# Fitting a minibinder to an SH3b domain

An exposed tryptophan on a β-strand, flanked by hydrophobic and charged side chains, marks this site on the target, an SH3b domain-containing protein from the SAR116 cluster.

Target sequence: MPISTATAQEAKLSVRGSGHPIPRFVTIKFEKANLRAGPGSEYPVLWQYRRLGLPVLVDAEFGVWRKVVDHEGTSGWMRGSLLGLKRNAFVTKGVIKIRAQDNQEARVIAVAERGALLDLETCPKQWCRVAHGDITGWVPRHSIWGIMDGEVIN

Starting minibinder, 66 residues: MTPEEMYKNWDLEQLEKMLKRVKLEKEYLELHGYSPYVPPPFNNNPTKEDFDEVIKVLEKLIKEKQ

Co-folded model of the target and the binder:
């Protein structure tokens, strides 16, 4: 009796998605990640991303594929193995001030320019704690890409 | 593969979105000397000339589909 016939049903079960919430923010965990027109290697590449740690929003799943949206609103499909559960913040506009405490009067300890990538540590209310190197501080939650409206990260 | 071969079967909405995005990323390249986003059909760090070629093709195809 061959035992290989169970493999096809396991592959179908593994194609049912991750069990994680949708939508959700994830990060690109490789230096190169293809964004494709559809959920399969046969679909053309729309963009190759070369930004390790870039946050993207997953809004659909199909098997091992994830439909993602980036900070400019571009959407497409990535293989789930390119994505990780780490949470990052990405500065999309202007220059943001990183403050010592979670209020507008707090001392500015650093600035982050458009394109900056920060570790996203907590977002309990209207401010998020972010980190980069030796800097840890607070930014308004709406100043970053990487956190959903109403989402709480403790 | 050429940019025209890549984009010829894209619909108008996708072509317009790509054109907007490619122009943005070309501006980034001009300011910073590199782009972290590579448009098809390229698979290396794109040059200003590579972005210009893609823009030219996208504009042509958009006009043809109007």
């Amino acid at each position: 009796m061959p035992i290989s016939t169970a493999t096809a049903q396991e592959a179908k079960l593994s194609v049912r998605g991750s069990g994680h919430p949708i939508p959700r923010f994830v990060t690109i965990k490789f230096e190169k990640a293809n964004l494709r027109a559809g959920p399969g290697s046969e679909y053309p590449v729309l963009w190759q991303y070369r930004r390790l740690g870039l946050p993207v929003l997953v809004d659909a799943e199909f098997g091992v594929w994830r439909k993602v949206v980036d900070h400019e609103g571009t959407s497409g499909w990535m293989r789930g193995s390119l994505l990780g559960l780490k949470r990052n913040a990405f500065v999309t506009k202007g220059v943001i001030k990183i403050r010592a405490q979670d209020n507008q009067e707090a001392r500015v300890i650093a600035v982050a320019e458009r394109g900056a990538l920060l570790d996203l540590e907590t977002c309990p209310k209207q401010w998020c704690r972010v980190a980069h190197g030796d800097i840890t501080g607070w930014v308004p939650r709406h100043s970053i890409w990487g956190i959903m409206d109403g989402e709480v990260i403790n | 593969m050429t940019p025209e071969e890549m984009y010829k079967n894209w619909d108008l909405e996708q072509l317009e979105k790509m054109l907007k995005r490619v122009k943005l990323e070309k501006e980034y390249l001009e300011l910073h000397g590199y782009s972290p986003y590579v448009p098809p059909p390229f698979n290396n760090n794109p040059t200003k000339e590579d972005f210009d070629e893609v823009i030219k093709v996208l504009e042509k195809l958009i006009k043809e589909k109007q």

That tryptophan, target W47, meets M18, R21 and V22 of the binder's second helix, and Y37 and P39 of the following loop. Every structure and effect described here is computed, and no binding has been measured.

Each step makes replacements in the template, the best binder so far, and only an improvement is carried forward.

## 1. P39→V/P40→W

Binder loop prolines P39 and P40 rest on target W47 and L46, respectively. What does P39→V/P40→W do?

Prediction: Affinity is expected to fall, and the model finds no reliable pose. Removing both prolines may loosen the loop.

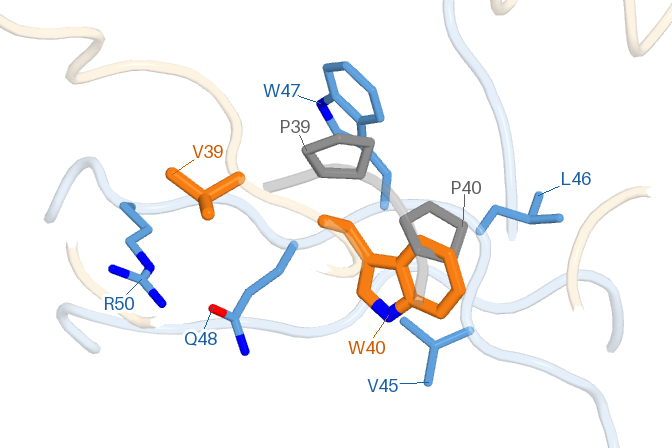
P39→V/P40→W near target L46 and W47, with old side chains gray, new ones orange and target residues blue. Here and below, any dashes link polar atoms that lie close in one sampled model; the text follows the consensus of the predictions, so the two can differ.

## 2. L24→E/N43→Q

Helix residue L24 touches target E72, while the loop backbone at N43 hydrogen-bonds to target R50. How does L24→E/N43→Q fare?

Prediction: A large predicted loss, with no dependable complex. Glutamate may repel E72, though either replacement could be responsible.

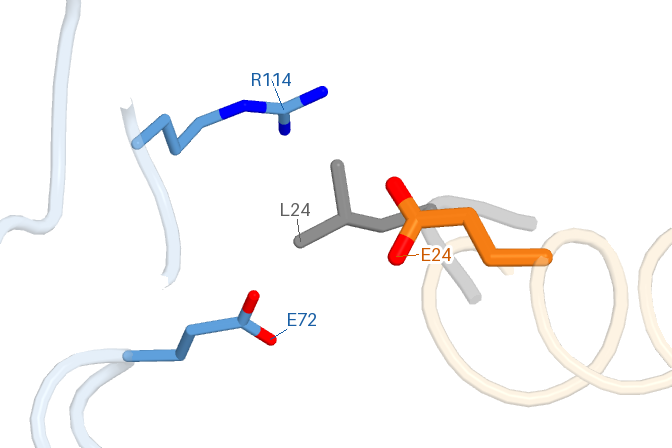
L24→E beside target E72 and R114.

## 3. V22→R/Y37→W

V22 contacts target W47; Y37 lies against target W47, Y49 and L54 and hydrogen-bonds to H71. What follows from V22→R/Y37→W?

Prediction: Predicted affinity is much lower, and the binder's placement becomes uncertain. This hydrophobic patch may tolerate the added charge or larger ring poorly.

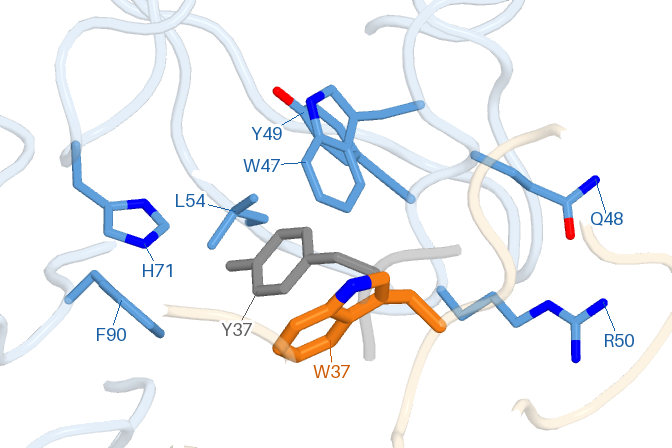
Y37→W overlaid on the earlier pose, near target W47, Y49, L54 and H71.

## 4. P36→M

Loop residue P36 shares a backbone hydrogen bond with target R50. Does P36→M matter?

Prediction: It is predicted to impair binding, and no clear pose emerges. Proline's ring probably helps hold the backbone in position.

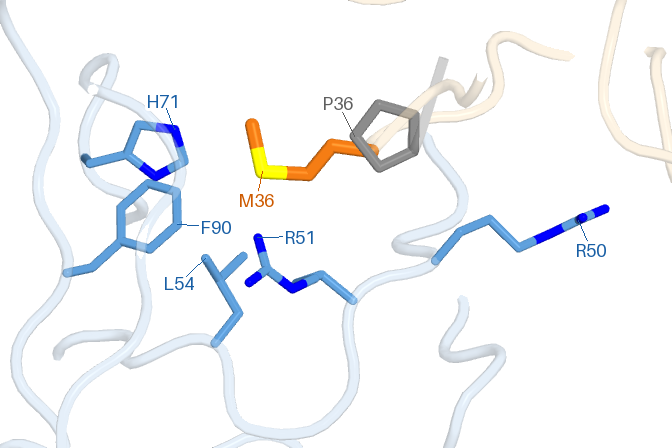
P36→M near target R50, R51 and F90.

## 5. N44→D

N44, farther along the loop, only grazes target R50. What is the effect of N44→D?

Prediction: A predicted gain, so D44 enters the template. Its contact with R50 stays marginal and does not explain the result, although longer-range charge attraction is possible.

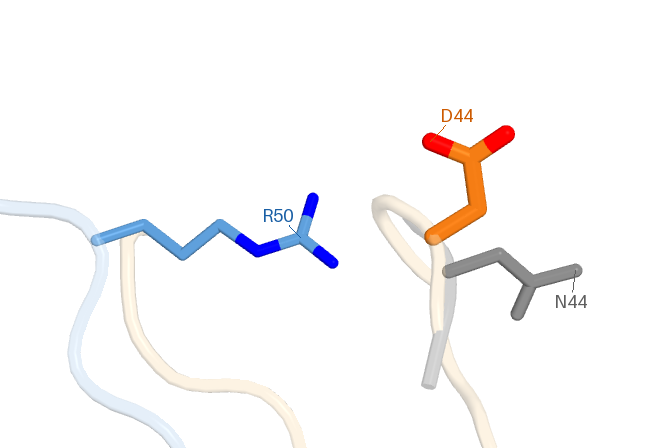
N44→D beside target R50.

## 6. R21→K/Y37→H

Binder R21 leans on target W47 and E72, forms a salt bridge with D70 and hydrogen-bonds to T74. Binder Y37 also adjoins W47. How does R21→K/Y37→H compare?

Prediction: The pair is expected to reduce affinity sharply, leaving the pose unresolved. Lysine lacks arginine's branched hydrogen-bonding group and histidine offers less surface than tyrosine; either could matter.

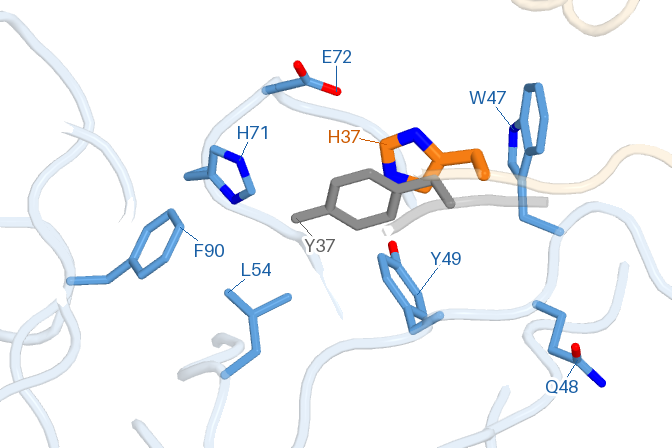
Y37→H among target W47, Y49, L54 and H71.

## 7. P36→Q/P40→L

P36 bonds to the backbone of target R50, and P40 touches target L46. What happens with P36→Q/P40→L?

Prediction: Modelled binding is far weaker, with no trustworthy geometry. Extra loop flexibility is a plausible cause.

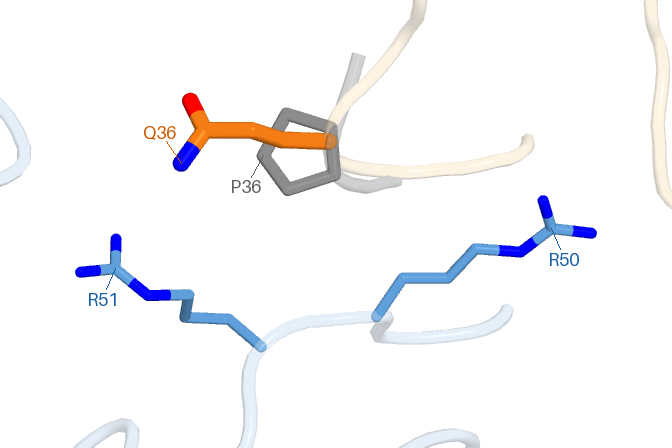
P36→Q near target R50 and R51.

## 8. V38→D/D44→S

Loop residue V38 pairs its backbone with target Q48 and contacts target R50, which D44 just brushes. Where does V38→D/D44→S lead?

Prediction: To a large predicted loss and an uncertain pose. Aspartate may suit strand-like pairing less well than valine, and serine displaces the favorable replacement from step 5.

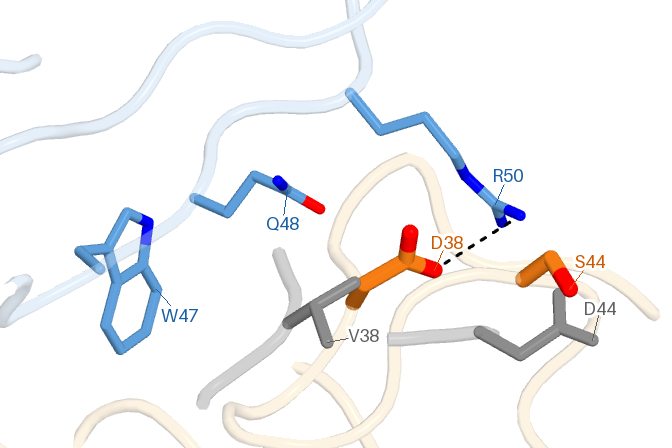
V38→D/D44→S alongside target W47, Q48 and R50.

## 9. P36→M

P36 keeps its backbone bond to target R50 in the D44 template. What does P36→M do here?

Prediction: Predicted affinity is far lower, and the binder cannot be placed reliably. As in step 4, lost rigidity may be responsible.

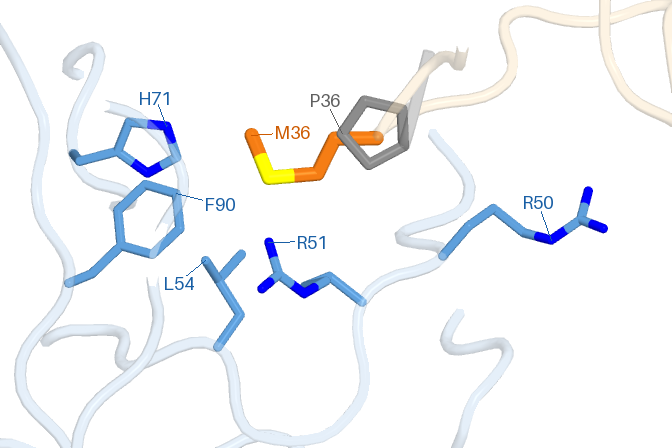
P36→M with target R50, R51 and F90.

## 10. L24→Y/F42→V

L24 sits against target E72, while loop residue F42 has no consistent target contact. What comes of L24→Y/F42→V?

Prediction: The pair is expected to enhance affinity greatly and joins the template. Y24 lies against target R114 and hydrogen-bonds to it, while V42 meets target V45 and Q48. Elsewhere, binder M1 and M6 reach target P44, and D44 forms a salt bridge with target K32.

Tyrosine offers reach and a hydroxyl, and the smaller valine may let the loop settle closer. Neither can be credited alone.

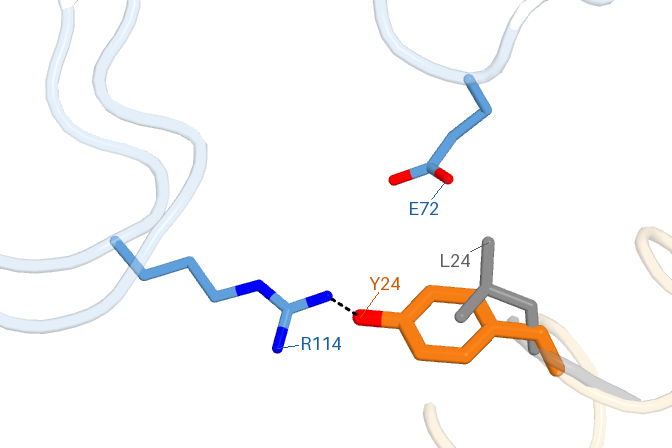
L24→Y beside target E72 and R114.

## 11. M6→E/P36→M

M6, in the first helix, contacts target P44 and L46. P36 bonds to target R50 and now touches R51. How does M6→E/P36→M perform?

Prediction: It is predicted to impair binding severely. M36 keeps proline's contacts and adds target F90, but E6 merely skims target V45. Binder M1 leaves target P44, Y24 shifts from target R114 to E72, and P40 regains target L46. Charge probably suits methionine's hydrophobic niche poorly, although P36→M is also unfavorable alone in earlier templates.

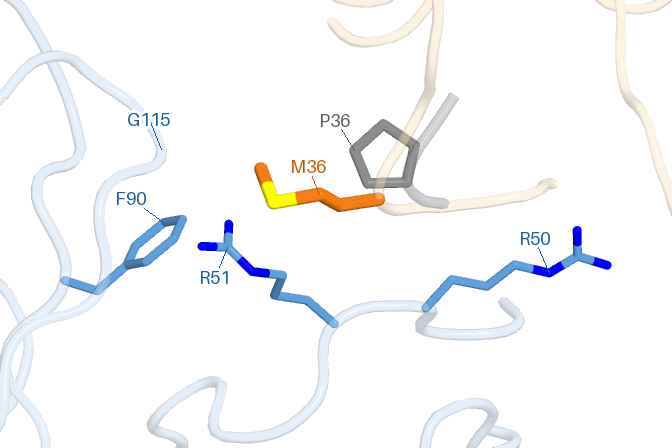
P36→M near target R50, R51, F90 and G115.

## 12. R21→L

R21 still engages target W47, D70, E72 and T74. What does R21→L change?

Prediction: A large predicted loss, without a credible pose. Leucine can form neither the salt bridge nor a side-chain hydrogen bond, suggesting that hydrophobic contact alone is insufficient here.

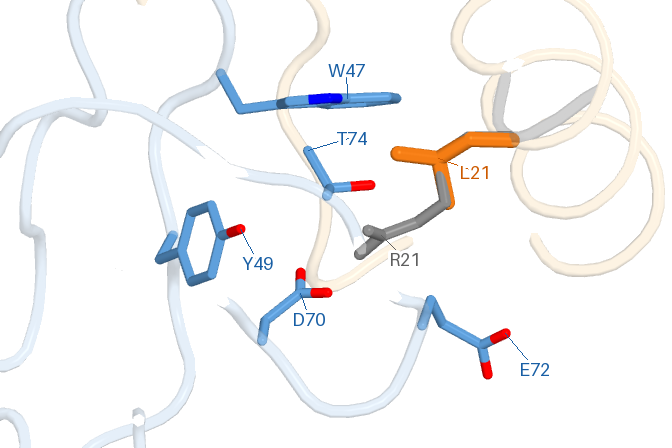
R21→L overlaid on the earlier pose, near target W47, D70, E72 and T74.

## 13. P36→V/Y37→W

P36 contacts target R50 and R51. Y37 nestles among target W47, Y49, R51 and H71, hydrogen-bonding to the last two. What about P36→V/Y37→W?

Prediction: Expected affinity drops steeply, and no arrangement is convincing. The loop may need proline's constraint, tyrosine's size and hydroxyl, or both.

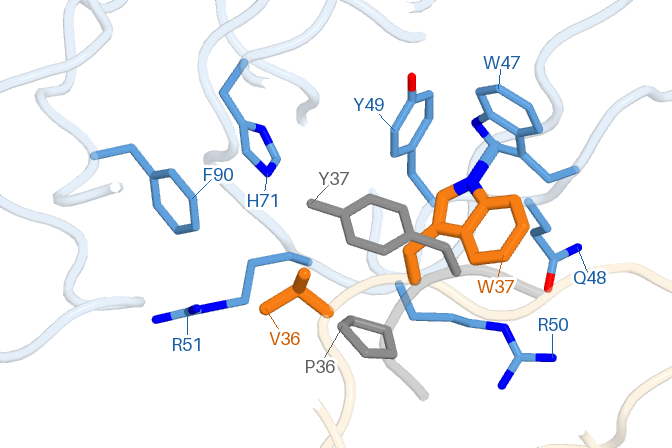
P36→V/Y37→W among target W47, Y49, R50, R51 and H71.

## 14. Y24→D/P36→D

Y24 meets target R114, and P36 meets target R50 and R51. How does Y24→D/P36→D fare opposite these arginines?

Prediction: Predicted affinity is much lower, with the pose in doubt. Any charge attraction apparently fails to make up for tyrosine's reach or proline's shape.

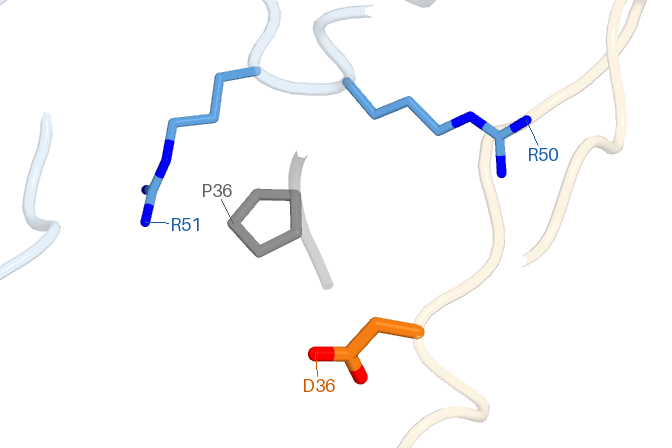
P36→D overlaid on the earlier pose, beside target R50 and R51.

## 15. P40→I/D44→R

P40 now only brushes target V45 and L46. D44 has a salt bridge to target K32 and a backbone hydrogen bond to target R50. What does P40→I/D44→R bring?

Prediction: It is predicted to improve binding and becomes the template. R44 loses the salt bridge but keeps the backbone bond, and I40 scarcely reaches target Q48. Binder P41 now contacts target V45, and the V42 backbone hydrogen-bonds to target Q48 and R50. Binder Y24, P36 and V42 lose their packing against target R114, R51 and Q48, respectively.

The gain may reflect a repositioned loop, with each replacement's share unknown.

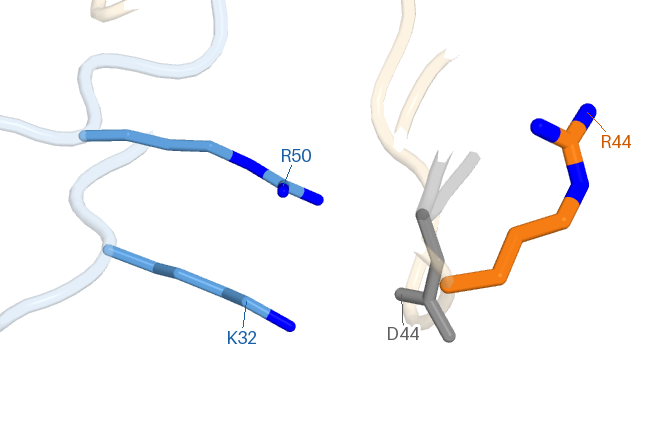
D44→R near target K32 and R50.

## 16. P39→V/N45→Y

P39 rests on target W47, while loop residue N45 lightly touches target R50. What results from P39→V/N45→Y?

Prediction: A large predicted loss, with no well-defined complex. Step 1 shares P39→V, suggesting that this proline matters, but neither step isolates it.

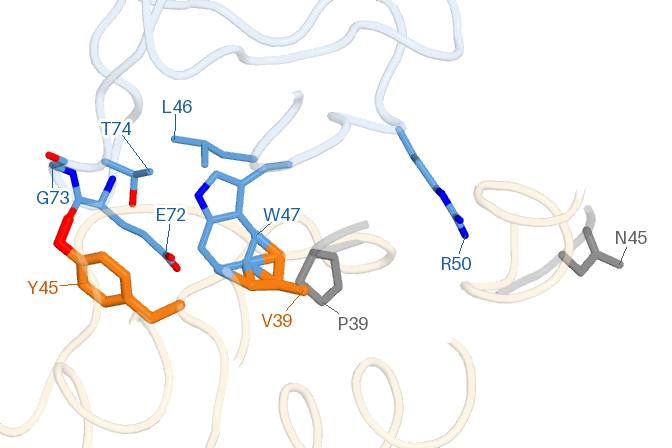
P39→V/N45→Y near target L46, W47 and R50.

## What this target wants

The best design comes from step 15 and carries L24→Y/P40→I/F42→V/N44→R. Its predicted affinity is far higher than the starting design's, and its interface is modelled with confidence.

Final sequence: MTPEEMYKNWDLEQLEKMLKRVKYEKEYLELHGYSPYVPIPVNRNPTKEDFDEVIKVLEKLIKEKQ

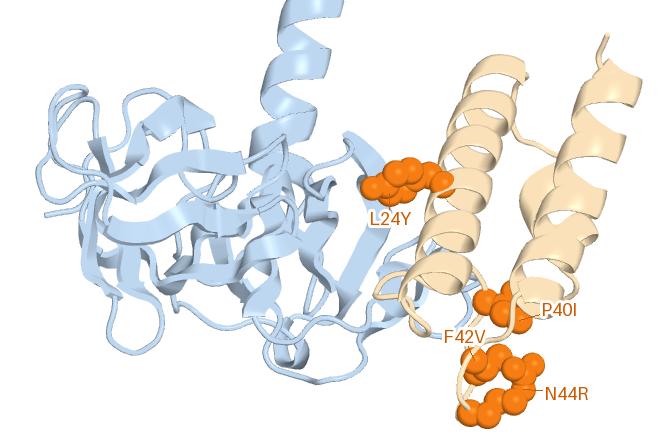
The final complex, with the target pale blue, the binder pale orange and side chains that differ from the start as orange spheres.

The predictions favor surrounding target W47 with hydrophobic M18, V22 and P39, tyrosine at 37, and an arginine at 21 that also reaches target D70 and T74. They favor proline at 36 and valine at 38, in a loop whose backbone bonds to target Q48 and R50.

At the edges, the preferred design pairs Y24, hydrogen-bonded to target R114, with a compact V42, while hydrophobic M1, M6 and W10 cover target P44 and L46. Binder positions 40 and 44 appear more adaptable, and improved designs carry either charge at 44.

The clearest replacements to avoid are leucine at 21 and methionine at 36, each a predicted loss alone. Other rings at 37, valine at 39 and charges at 6, 22, 24, 36 or 38 also look unfavorable, though only on the evidence of paired replacements.